Designing an antibody Fv against a Nonomuraea GH32 C-terminal domain-containing protein

Target sequence: MRPSTSNSPPTSSSATPPAPPRAHGRREGPLVTLTNQNDLSAANQQLSGVHCDTLHIQLEMSASAASRYGIKVRRSPAGEEETLLSYNKNDKTFCVDRTRSGAISSLFADLGVQCGPVALADDVLTLDLFLDKSMVEAYAGDHKSITTRVYPARADSIGLALFADGTVTVKSLKVWAMKSAFTD

Starting Fv: VH: QVQLVESGPEMRKPGESLKISCKTSGYSFTDSIIAWVRQLPGKGLQWMGIIELDDGFTRYHPSVQGHVTMSTDSSLTTAYLQWSSLKASDTGIYYCARITLEPDTTTVLDSWGQGTLVTVSS VL: DIQLTQSPDSLAVSLGERATINCKSSQSLLYSLDKKYALAWYQHKSGQPPKLLFFWASNRASGVSDRFSGSGSGTDFTLTIDNLQAEDVALYYCQHLLNAPQNFGQGTKLEIK

Backbone model:
């Protein structure tokens, strides 16, 4: 995983200036708001109604028994296609997994999982995400940013799901739909 | 409607350098991946590689790795194919084509440039 | 790398008859994430760039006559042209789209008998 100021992954990222994330337009919603949700299935039930490829997502997620946790984006209804953004507590890394993101990702399959170090207070995953069609802009913690592109082959790869390998708490989750200022 | 316009025909001698271009226009620029495909005399279409216009990342066919260089000018949505030292065996027609990024038709080459004839002879 | 072998290398077919072109892949073209086959067909007429005919093996591209059909699965794929017309004289190529390099078949030359 590449911070905007220090690292370049080899396969899928554009060079991201530390440009303002607000180039995506106006927010509508929130579509989902959760606070202190300990039941991941209940959180995912709330997310099951979100079907949009232009989103702003704010997530704060902690774990008592999980070592790997995060969010799946650009997800098809049964998870045939999905892009994973996760924190691994054991090595303090934030990872973007594009191995199941779509057909174009198979052109770069040998470089489809990218991980990098991240500093998160008390292992609380604080994630600020912007999805704009193929673009995935992720800001993890205070000063880490990652920009990458994904190219789902399915038109219905517009869903979200949280995931963890153990017990987690969704301390805060907000999801907004984004409306392009150029197309209204 | 995506349009790809390639640079004009070129004549060179073996050992000379050459850079040809493929300018894309029309549709969205942020999702542009360009393939280069060549046809040598008496041969079929040969996939040469791809370049992502946004950041210049490339993947080459092994048969041309180290012999050609693909590059981009992302501000102009233009892809380039370059030789530092041409061989007579490089004579052929060179096409650029845009990889379709629409969800239902992804990875196919549905928009093609008109082709650039490259002739390398003494 | 995945190699594609077309057969025949050339064929001549009478106007109004059926032309059949086969493409065999060295390995399965199943796109495991979506249960589709990552195979495209192109028509290449002299003096023109190639034209996309089919994607996902059997999905017709926009503007392609319904006289053309694509079929197949696994490693074996077929392009069929019914009611052959003079304008169908061209070279025809399959291409796999599963991973890099996205190789083409060697091509099949179609002529009017």
């Amino acid at each position: 995983m590449r911070p905007s100021t220090s690292n370049s992954p080899p396969t899928s990222s554009s060079a991201t200036p530390p440009a303002p994330p607000r180039a995506h337009g106006r927010r509508e919603g929130p579509l989902v708001t959760l606070t202190n949700q300990n039941d991941l299935s209940a959180a995912n039930q709330q997310l099951s109604g979100v079907h949009c490829d232009t989103l702003h997502i704010q997530l704060e997620m902690s774990a008592s028994a999980a070592s790997r946790y995060g969010i799946k984006v650009r997800r098809s209804p049964a998870g045939e296609e999905e892009t994973l953004l996760s924190y691994n507590k054991n090595d303090k890394t934030f990872c973007v997994d594009r191995t199941r993101s779509g057909a174009i990702s198979s052109l770069f399959a040998d470089l489809g999982v990218q991980c990098g170090p991240v500093a998160l207070a008390d292992d609380v995953l604080t994630l600020d995400l912007f999805l704009d069609k193929s673009m995935v802009e992720a800001y993890a913690g205070d000063h880490k940013s990652i920009t990458t592109r994904v190219y789902p082959a399915r038109a219905d790869s517009i869903g979200l799901a949280l995931f963890a390998d153990g017990t987690v708490t969704v301390k805060s989750l907000k999801v907004w739909a984004m409306k392009s200022a150029f197309t209204d | 409607q995506v349009q790809l316009v390639e640079s004009g025909p070129e004549m060179r001698k073996p050992g000379e350098s050459l850079k040809i271009s493929c300018k894309t226009s029309g549709y969205s620029f942020t999702d542009s991946i360009i393939a280069w495909v060549r046809q040598l005399p008496g041969k079929g279409l040969q996939w040469m590689g791809i370049i992502e216009l946004d950041d210049g990342f490339t993947r080459y066919h092994p048969s041309v790795q180290g012999h050609v260089t693909m590059s981009t000018d992302s501000s102009l949505t233009t892809a380039y194919l370059q030789w530092s030292s041409l061989k007579a065996s490089d004579t052929g027609i060179y096409y650029c084509a845009r990889i379709t990024l629409e969800p239902d038709t992804t990875t196919v080459l549905d928009s093609w440039g008109q082709g650039t004839l490259v002739t390398v002879s003494s | 790398d995945i190699q594609l072998t077309q057969s025949p290398d050339s064929l001549a077919v009478s106007l109004g008859e059926r032309a059949t072109i086969n493409c065999k892949s060295s390995q399965s073209l199943l796109y495991s994430l979506d249960k589709k086959y990552a195979l495209a067909w192109y028509q290449h007429k002299s003096g023109q760039p190639p034209k996309l005919l089919f994607f996902w093996a059997s999905n017709r591209a926009s503007g392609v006559s319904d006289r053309f059909s694509g079929s197949g699965s696994g490693t074996d794929f077929t392009l069929t042209i019914d009611n052959l017309q003079a304008e169908d004289v061209a070279l025809y190529y399959c291409q796999h789209l599963l991973n890099a390099p996205q190789n083409f078949g060697q091509g099949t030359k179609l002529e009017i008998k």

The target is a GH32 C-terminal domain-containing protein from an unclassified Nonomuraea, or possibly one domain of it. The starting Fv sits over the largely helical stretch from Ala103 to Asp110 and the strand and loop from Arg149 to Ala155. Binder residues are labelled VH or VL, unlabelled residues are the target's, and numbering is sequential along each chain. Every structure and binding effect described here is inferred by computation, and none has been measured. Each step modifies the best design so far, the incumbent.

1. VH aspartate 55 goes to glutamate, VH threonine 107 to leucine, and VL leucine 33 to phenylalanine. The aspartate grazes Ser12 and Ser13, the threonine rests on Ala103 and Ile104, and the old leucine lies against Arg100. The design ranks higher and becomes the incumbent. In a shifted pose, VH Leu107 meets Ala103, Ser106 and the target's Leu107, while VH Phe57 gains Leu111. VH Glu55 only brushes Thr147, and VL Phe33 has no steady partner. Better nonpolar coverage of the helix may explain the gain, though no replacement is isolated.

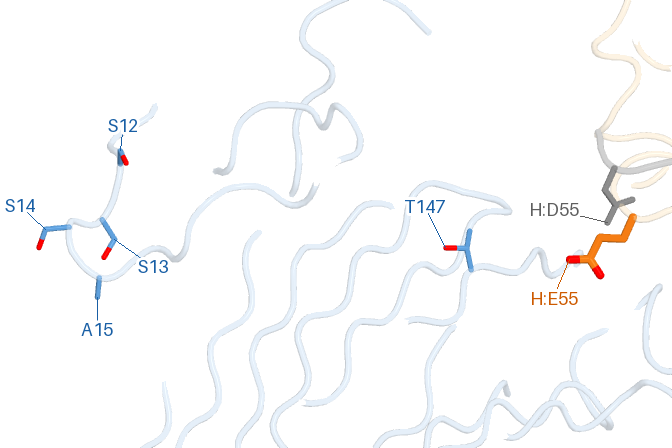
VH aspartate 55 to glutamate near Ser12, Ser13 and Thr147, with the old side chain gray, the new one orange and target residues blue. Each close-up shows one of several predicted models, with close polar atoms joined by dashes; the text goes by what most predictions agree on, which may be fewer bonds.

2. This step changes VH threonine 30 to glutamate and VH threonine 106 to histidine. The former just reaches Tyr151, and the latter rests on Ala153. Predicted affinity increases greatly, and both are carried forward. VH His106 hydrogen-bonds to the Ala103 backbone and fits against Ala103, Tyr151 and Ala153. Tyr151 gains hydrogen bonds with the VH Glu30 backbone and with VH Glu52. The histidine ring plausibly ties the helix and loop together, but the two replacements share the credit.

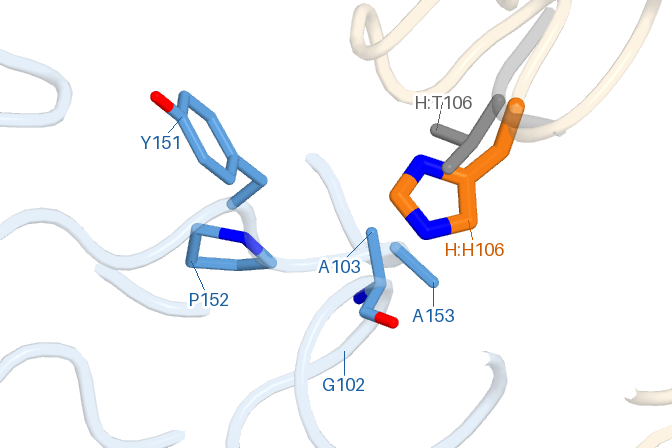
VH threonine 106 to histidine beside Ala103, Tyr151 and Ala153, with the old binder laid onto the new pose.

3. The replacements are VH aspartate 31 to phenylalanine, VH isoleucine 50 to tryptophan, and VL phenylalanine 33 to glutamate. The aspartate hydrogen-bonds to Ser134 and forms a salt bridge with Arg149, the isoleucine contacts Leu107 and Phe108, and VL Phe33 now touches Glu80. The variant ranks far lower. It cannot be placed reliably on the target, so a lost charge pair or crowding by tryptophan are only guesses at the cause.

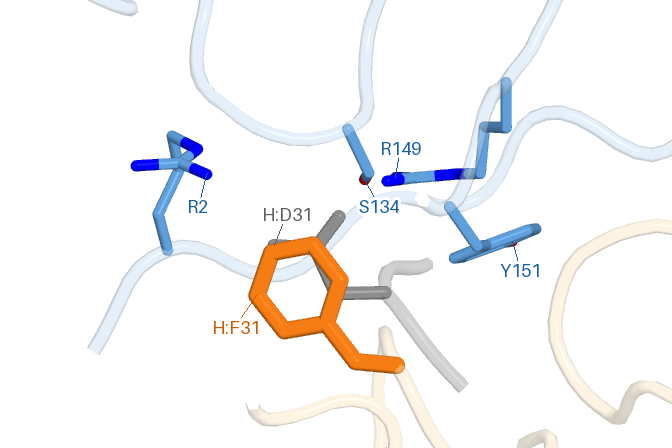
VH aspartate 31 to phenylalanine, with Ser134, Arg149 and Tyr151.

4. VH histidine 106 goes to proline, VL phenylalanine 33 to leucine, and VL leucine 97 to alanine. The histidine spans Ala103, Tyr151 and Ala153, the phenylalanine meets Glu80, and VL Leu97 has no lasting target contact. Predicted affinity decreases sharply. Neither VH Pro106 nor VL Ala97 engages the target, VL Leu33 skims Glu80, and VH Glu30 and VH Glu52 lose their bonds to Tyr151. Removing the histidine is the likeliest cause, although the VL changes may contribute.

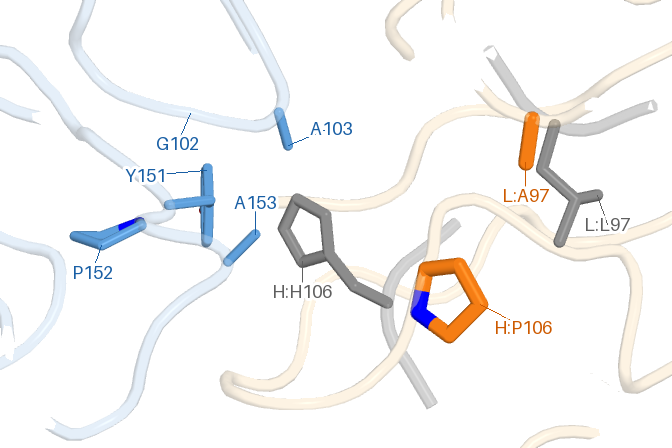
VH histidine 106 to proline and VL leucine 97 to alanine, with Ala103, Tyr151 and Ala153.

5. Here VH glutamate 55 changes to isoleucine, VH arginine 59 to asparagine, and VH leucine 101 to phenylalanine. The glutamate pairs with Arg98 and hydrogen-bonds to Thr148, the arginine lies on Phe108, and the leucine on Tyr151. The result ranks far below the incumbent. VH Ile55 lies along Thr147 to Arg149, VH Asn59 bonds to the Leu107 backbone, and VH Phe101 reaches Ile104 and Tyr151. The pose moves, however, and these contacts probably cannot repay the lost salt bridge and broken hydrogen bonds to Tyr151.

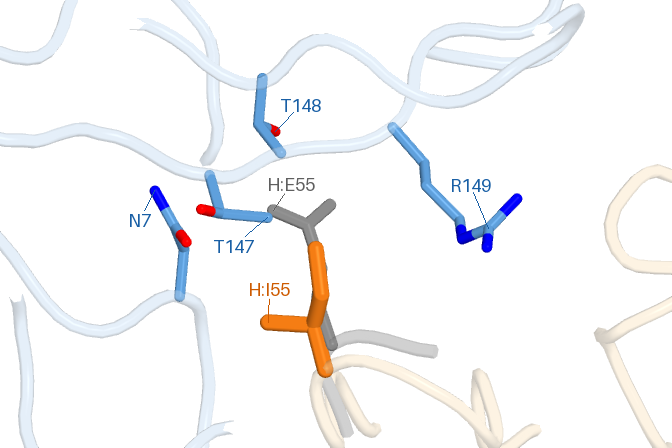
VH glutamate 55 to isoleucine near Thr147, Thr148 and Arg149, with the old binder superposed on the new pose.

6. VH glutamate 30 goes to tyrosine and VH aspartate 31 to serine. The glutamate's backbone bonds to Tyr151, while the aspartate holds Ser134 and Arg149. A large decrease in predicted affinity follows. VH Tyr30 settles against Lys133 and Ser134, and VH Ser31 scarcely reaches Arg149 and Tyr151. As in step 3, taking an acid away from Arg149 may be costly, though neither step tests that alone.

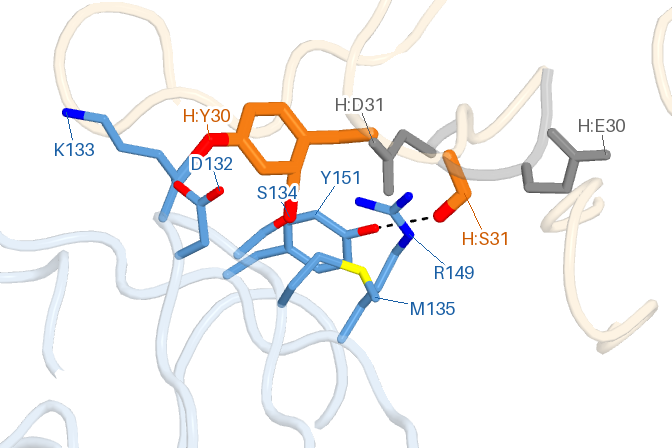
VH glutamate 30 to tyrosine and VH aspartate 31 to serine near Lys133, Ser134, Arg149 and Tyr151, with the old binder laid onto the new pose.

7. VL leucine 98, in glancing contact with Ser106, changes to isoleucine. The design ranks lower. That contact stays marginal, but VH Glu52 loses its bond to Tyr151, and VH Glu55 releases Arg98 and Thr148. The local contacts do not explain these losses on the other chain.

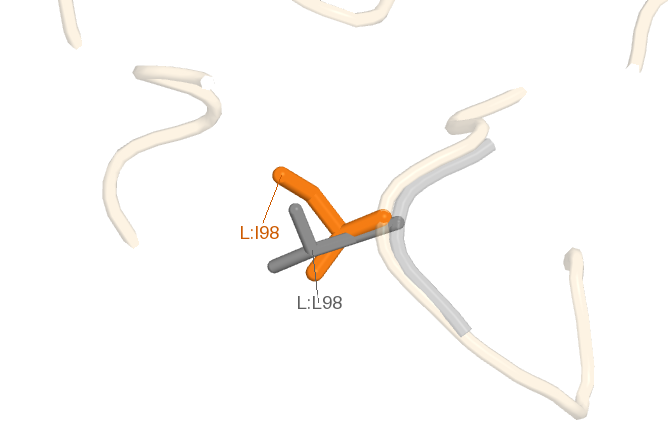
VL leucine 98 to isoleucine, with no target residue near enough to draw.

8. This step takes VH phenylalanine 57 to lysine and VH proline 103 to serine. The phenylalanine touches Ser8, Phe108 and Leu111, and the proline lies along Ala153, Arg154 and Ala155. Predicted affinity decreases greatly. The pose changes, with VH Lys57 keeping only Phe108 and VH Ser103 finding no stable contact. Giving up nonpolar rings against both parts of the site probably loosens the fit.

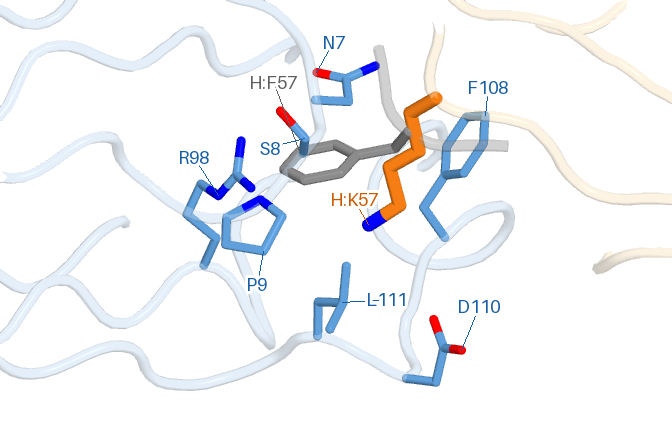
VH phenylalanine 57 to lysine, with Ser8, Phe108, Asp110 and Leu111.

9. VH arginine 59, which leans on Phe108, goes to lysine. Predicted affinity is essentially unchanged, and the incumbent stays. VH Lys59 keeps Phe108 and forms a salt bridge with Asp110, suggesting that either long, basic side chain can serve.

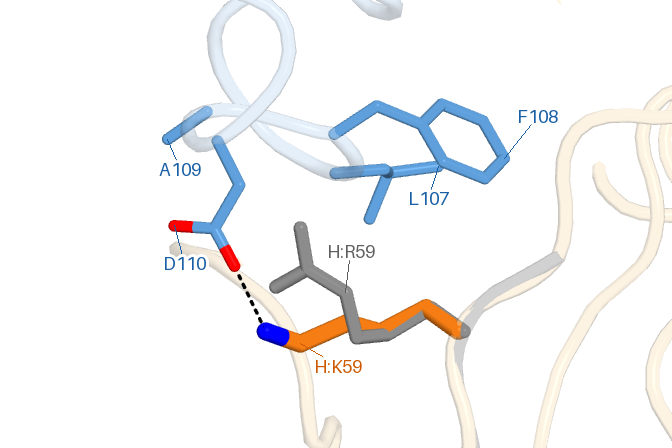
VH arginine 59 to lysine, with Leu107, Phe108 and Asp110.

10. The replacement is VH isoleucine 50 to proline, at a position touching Leu107 and Phe108. This ranks lower. Proline keeps both partners, but the Fv shifts, and VH Glu30 loses its bond to Tyr151 while VL Ala100 leaves Leu107. Proline's constrained backbone may disturb the structure supporting these contacts.

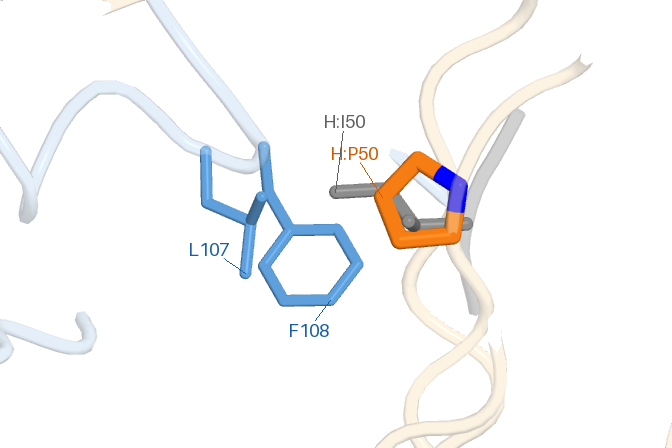
VH isoleucine 50 to proline beside Leu107 and Phe108, with the old binder superposed on the new pose.

11. VH proline 103, lying against Ala153, Arg154 and Ala155, changes to leucine. Predicted affinity decreases steeply. VH Leu103 merely grazes Pro152, and the altered pose breaks hydrogen bonds to Tyr151 and Ala103. Since serine also lost this patch in step 8, proline's compact shape and its restraint of CDR-H3 probably matter more than hydrophobicity alone.

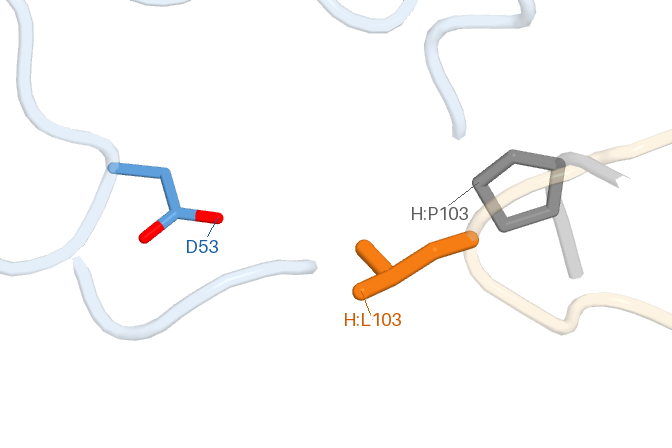
VH proline 103 to leucine with the target's Asp53, the old binder laid onto the new pose.

12. VH glutamate 52 and VH glycine 56 both go to tryptophan, and VH leucine 101 to glutamine. The glutamate touches Phe108 and hydrogen-bonds to Tyr151, the glycine has no regular partner, and the leucine rests on Tyr151. The variant ranks lower. VH Trp52 keeps the glutamate's partners and VH Trp56 reaches Pro10, Phe108 and Arg149, but VH Gln101 hardly meets Tyr151. The added bulk may drive the accompanying shift, in which VH Asp31 loses its salt bridge to Arg149.

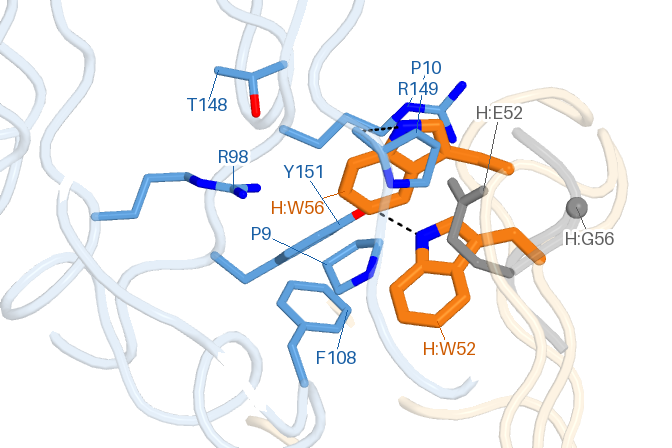
VH glutamate 52 and VH glycine 56 to tryptophan near Pro10, Phe108, Arg149 and Tyr151, with the old binder laid onto the new pose.

13. VH aspartate 54 changes to glutamate and VH leucine 101 to alanine. The aspartate forms a salt bridge with Arg149, and the leucine contacts Tyr151. The pair ranks far lower. VH Glu54 pairs with Arg22 as well as Arg149, and VH Ala101 still touches Tyr151. Yet the pose moves, costing VH Pro103 its Ala153 contact and VH His106 its bond to Ala103. Keeping the same partners with side chains of different lengths may pull CDR-H3 out of position.

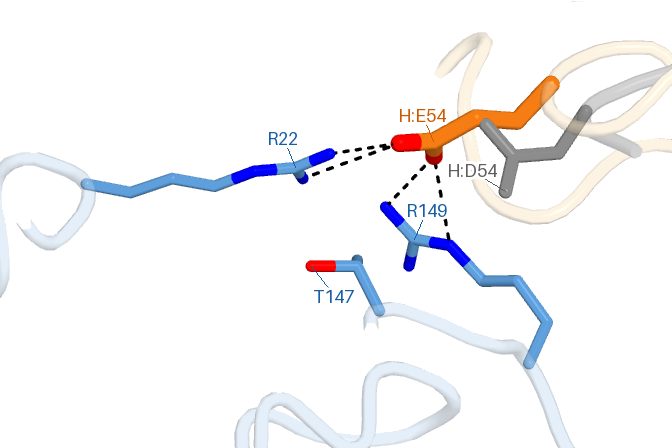
VH aspartate 54 to glutamate, with Arg22, Thr147 and Arg149.

14. VL aspartate 34, which forms a salt bridge with Arg154, goes to asparagine. Predicted affinity increases, making this the incumbent. VL Asn34 has no persistent target contact, but VL Tyr31 gains packing against Ser106, VL Phe33 reaches Arg100, and VH His106 adds a hydrogen bond to the Tyr151 backbone. The aspartate lay near Glu81 in the starting model, so removing its charge may ease repulsion and let CDR-L1 settle.

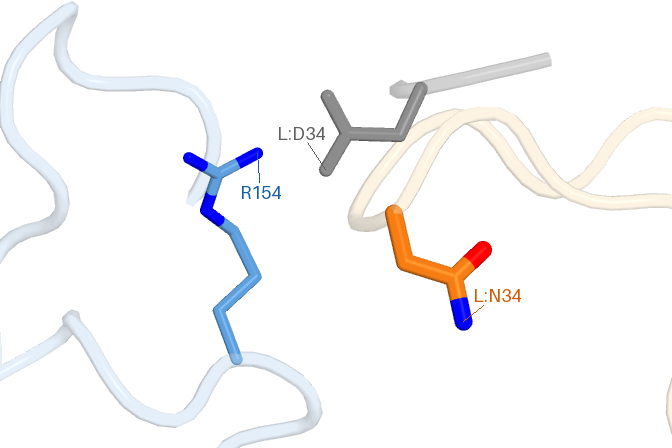
VL aspartate 34 to asparagine near Arg154, with the old binder superposed on the new pose.

15. VH glutamate 52 goes to phenylalanine and VH leucine 107 to isoleucine. The glutamate contacts Phe108 and bonds to Tyr151, while the leucine covers Ala103 and the target's Leu107. The design ranks lower. VH Phe52 lies against Ile104, Phe108 and Tyr151 without the hydrogen bond, VH Ile107 keeps only Ala103, and VH Arg59 loses a salt bridge with Asp110. The missing polar bonds, thinner coverage of the helix, or both could be responsible.

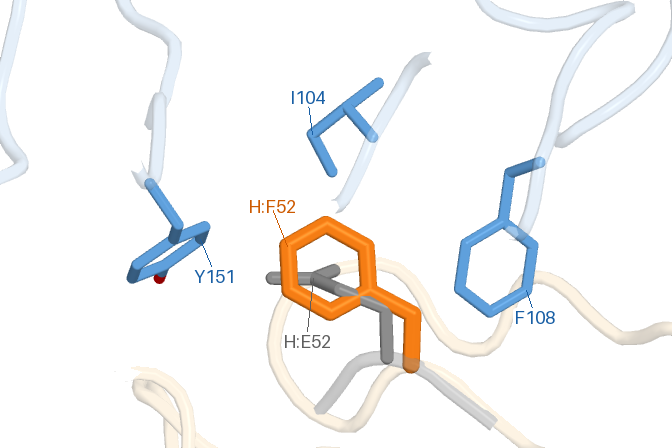
VH glutamate 52 to phenylalanine, with Ile104, Phe108 and Tyr151.

The best design overall comes from step 14: VH: QVQLVESGPEMRKPGESLKISCKTSGYSFEDSIIAWVRQLPGKGLQWMGIIELDEGFTRYHPSVQGHVTMSTDSSLTTAYLQWSSLKASDTGIYYCARITLEPDTHLVLDSWGQGTLVTVSS VL: DIQLTQSPDSLAVSLGERATINCKSSQSLLYSFNKKYALAWYQHKSGQPPKLLFFWASNRASGVSDRFSGSGSGTDFTLTIDNLQAEDVALYYCQHLLNAPQNFGQGTKLEIK

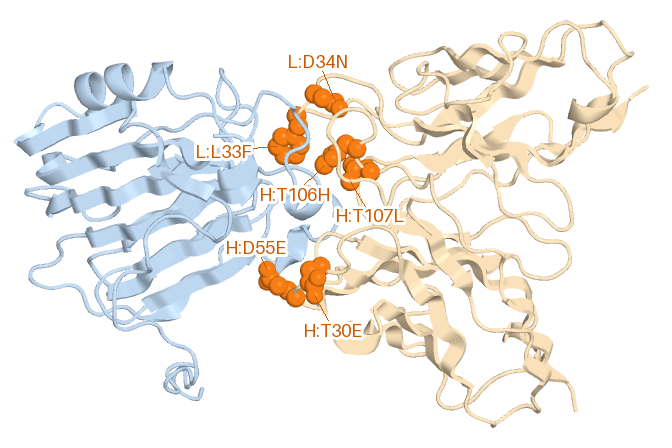
The final complex, with the target pale blue, the binder pale orange and side chains that differ from the start as orange spheres.

This design carries VH Glu30, VH Glu55, VH His106, VH Leu107, VL Phe33 and VL Asn34. It ranks far higher than the start, and its interface is predicted with confidence.

The predictions favor nonpolar cover for the target's Leu107, Phe108 and Leu111, supplied by VH Ile50, VH Phe57, VH Ile99 and VH Leu107, with arginine or lysine at VH 59 beside Asp110. They favor acids at the basic patch, where VH Asp31 and VH Asp54 face Arg149 and VH Glu55 faces Arg98. Around Tyr151 they favor hydrogen bonds from VH Glu52 and the VH Glu30 backbone, packing from VH Leu101, a histidine at VH 106 reaching across to Ala103, and proline at VH 103 against the adjoining loop. In CDR-L1, neutral asparagine is preferred to aspartate at VL 34, alongside broad packing by VL Phe33.

Many of these preferences rest on combined replacements. The clearest things to avoid, each tested alone, are leucine at VH 103, proline at VH 50 and isoleucine at VL 98. Designs that trade the VH interface acids for bulky nonpolar or aromatic residues also consistently rank lower, even when the new side chains find contacts of their own.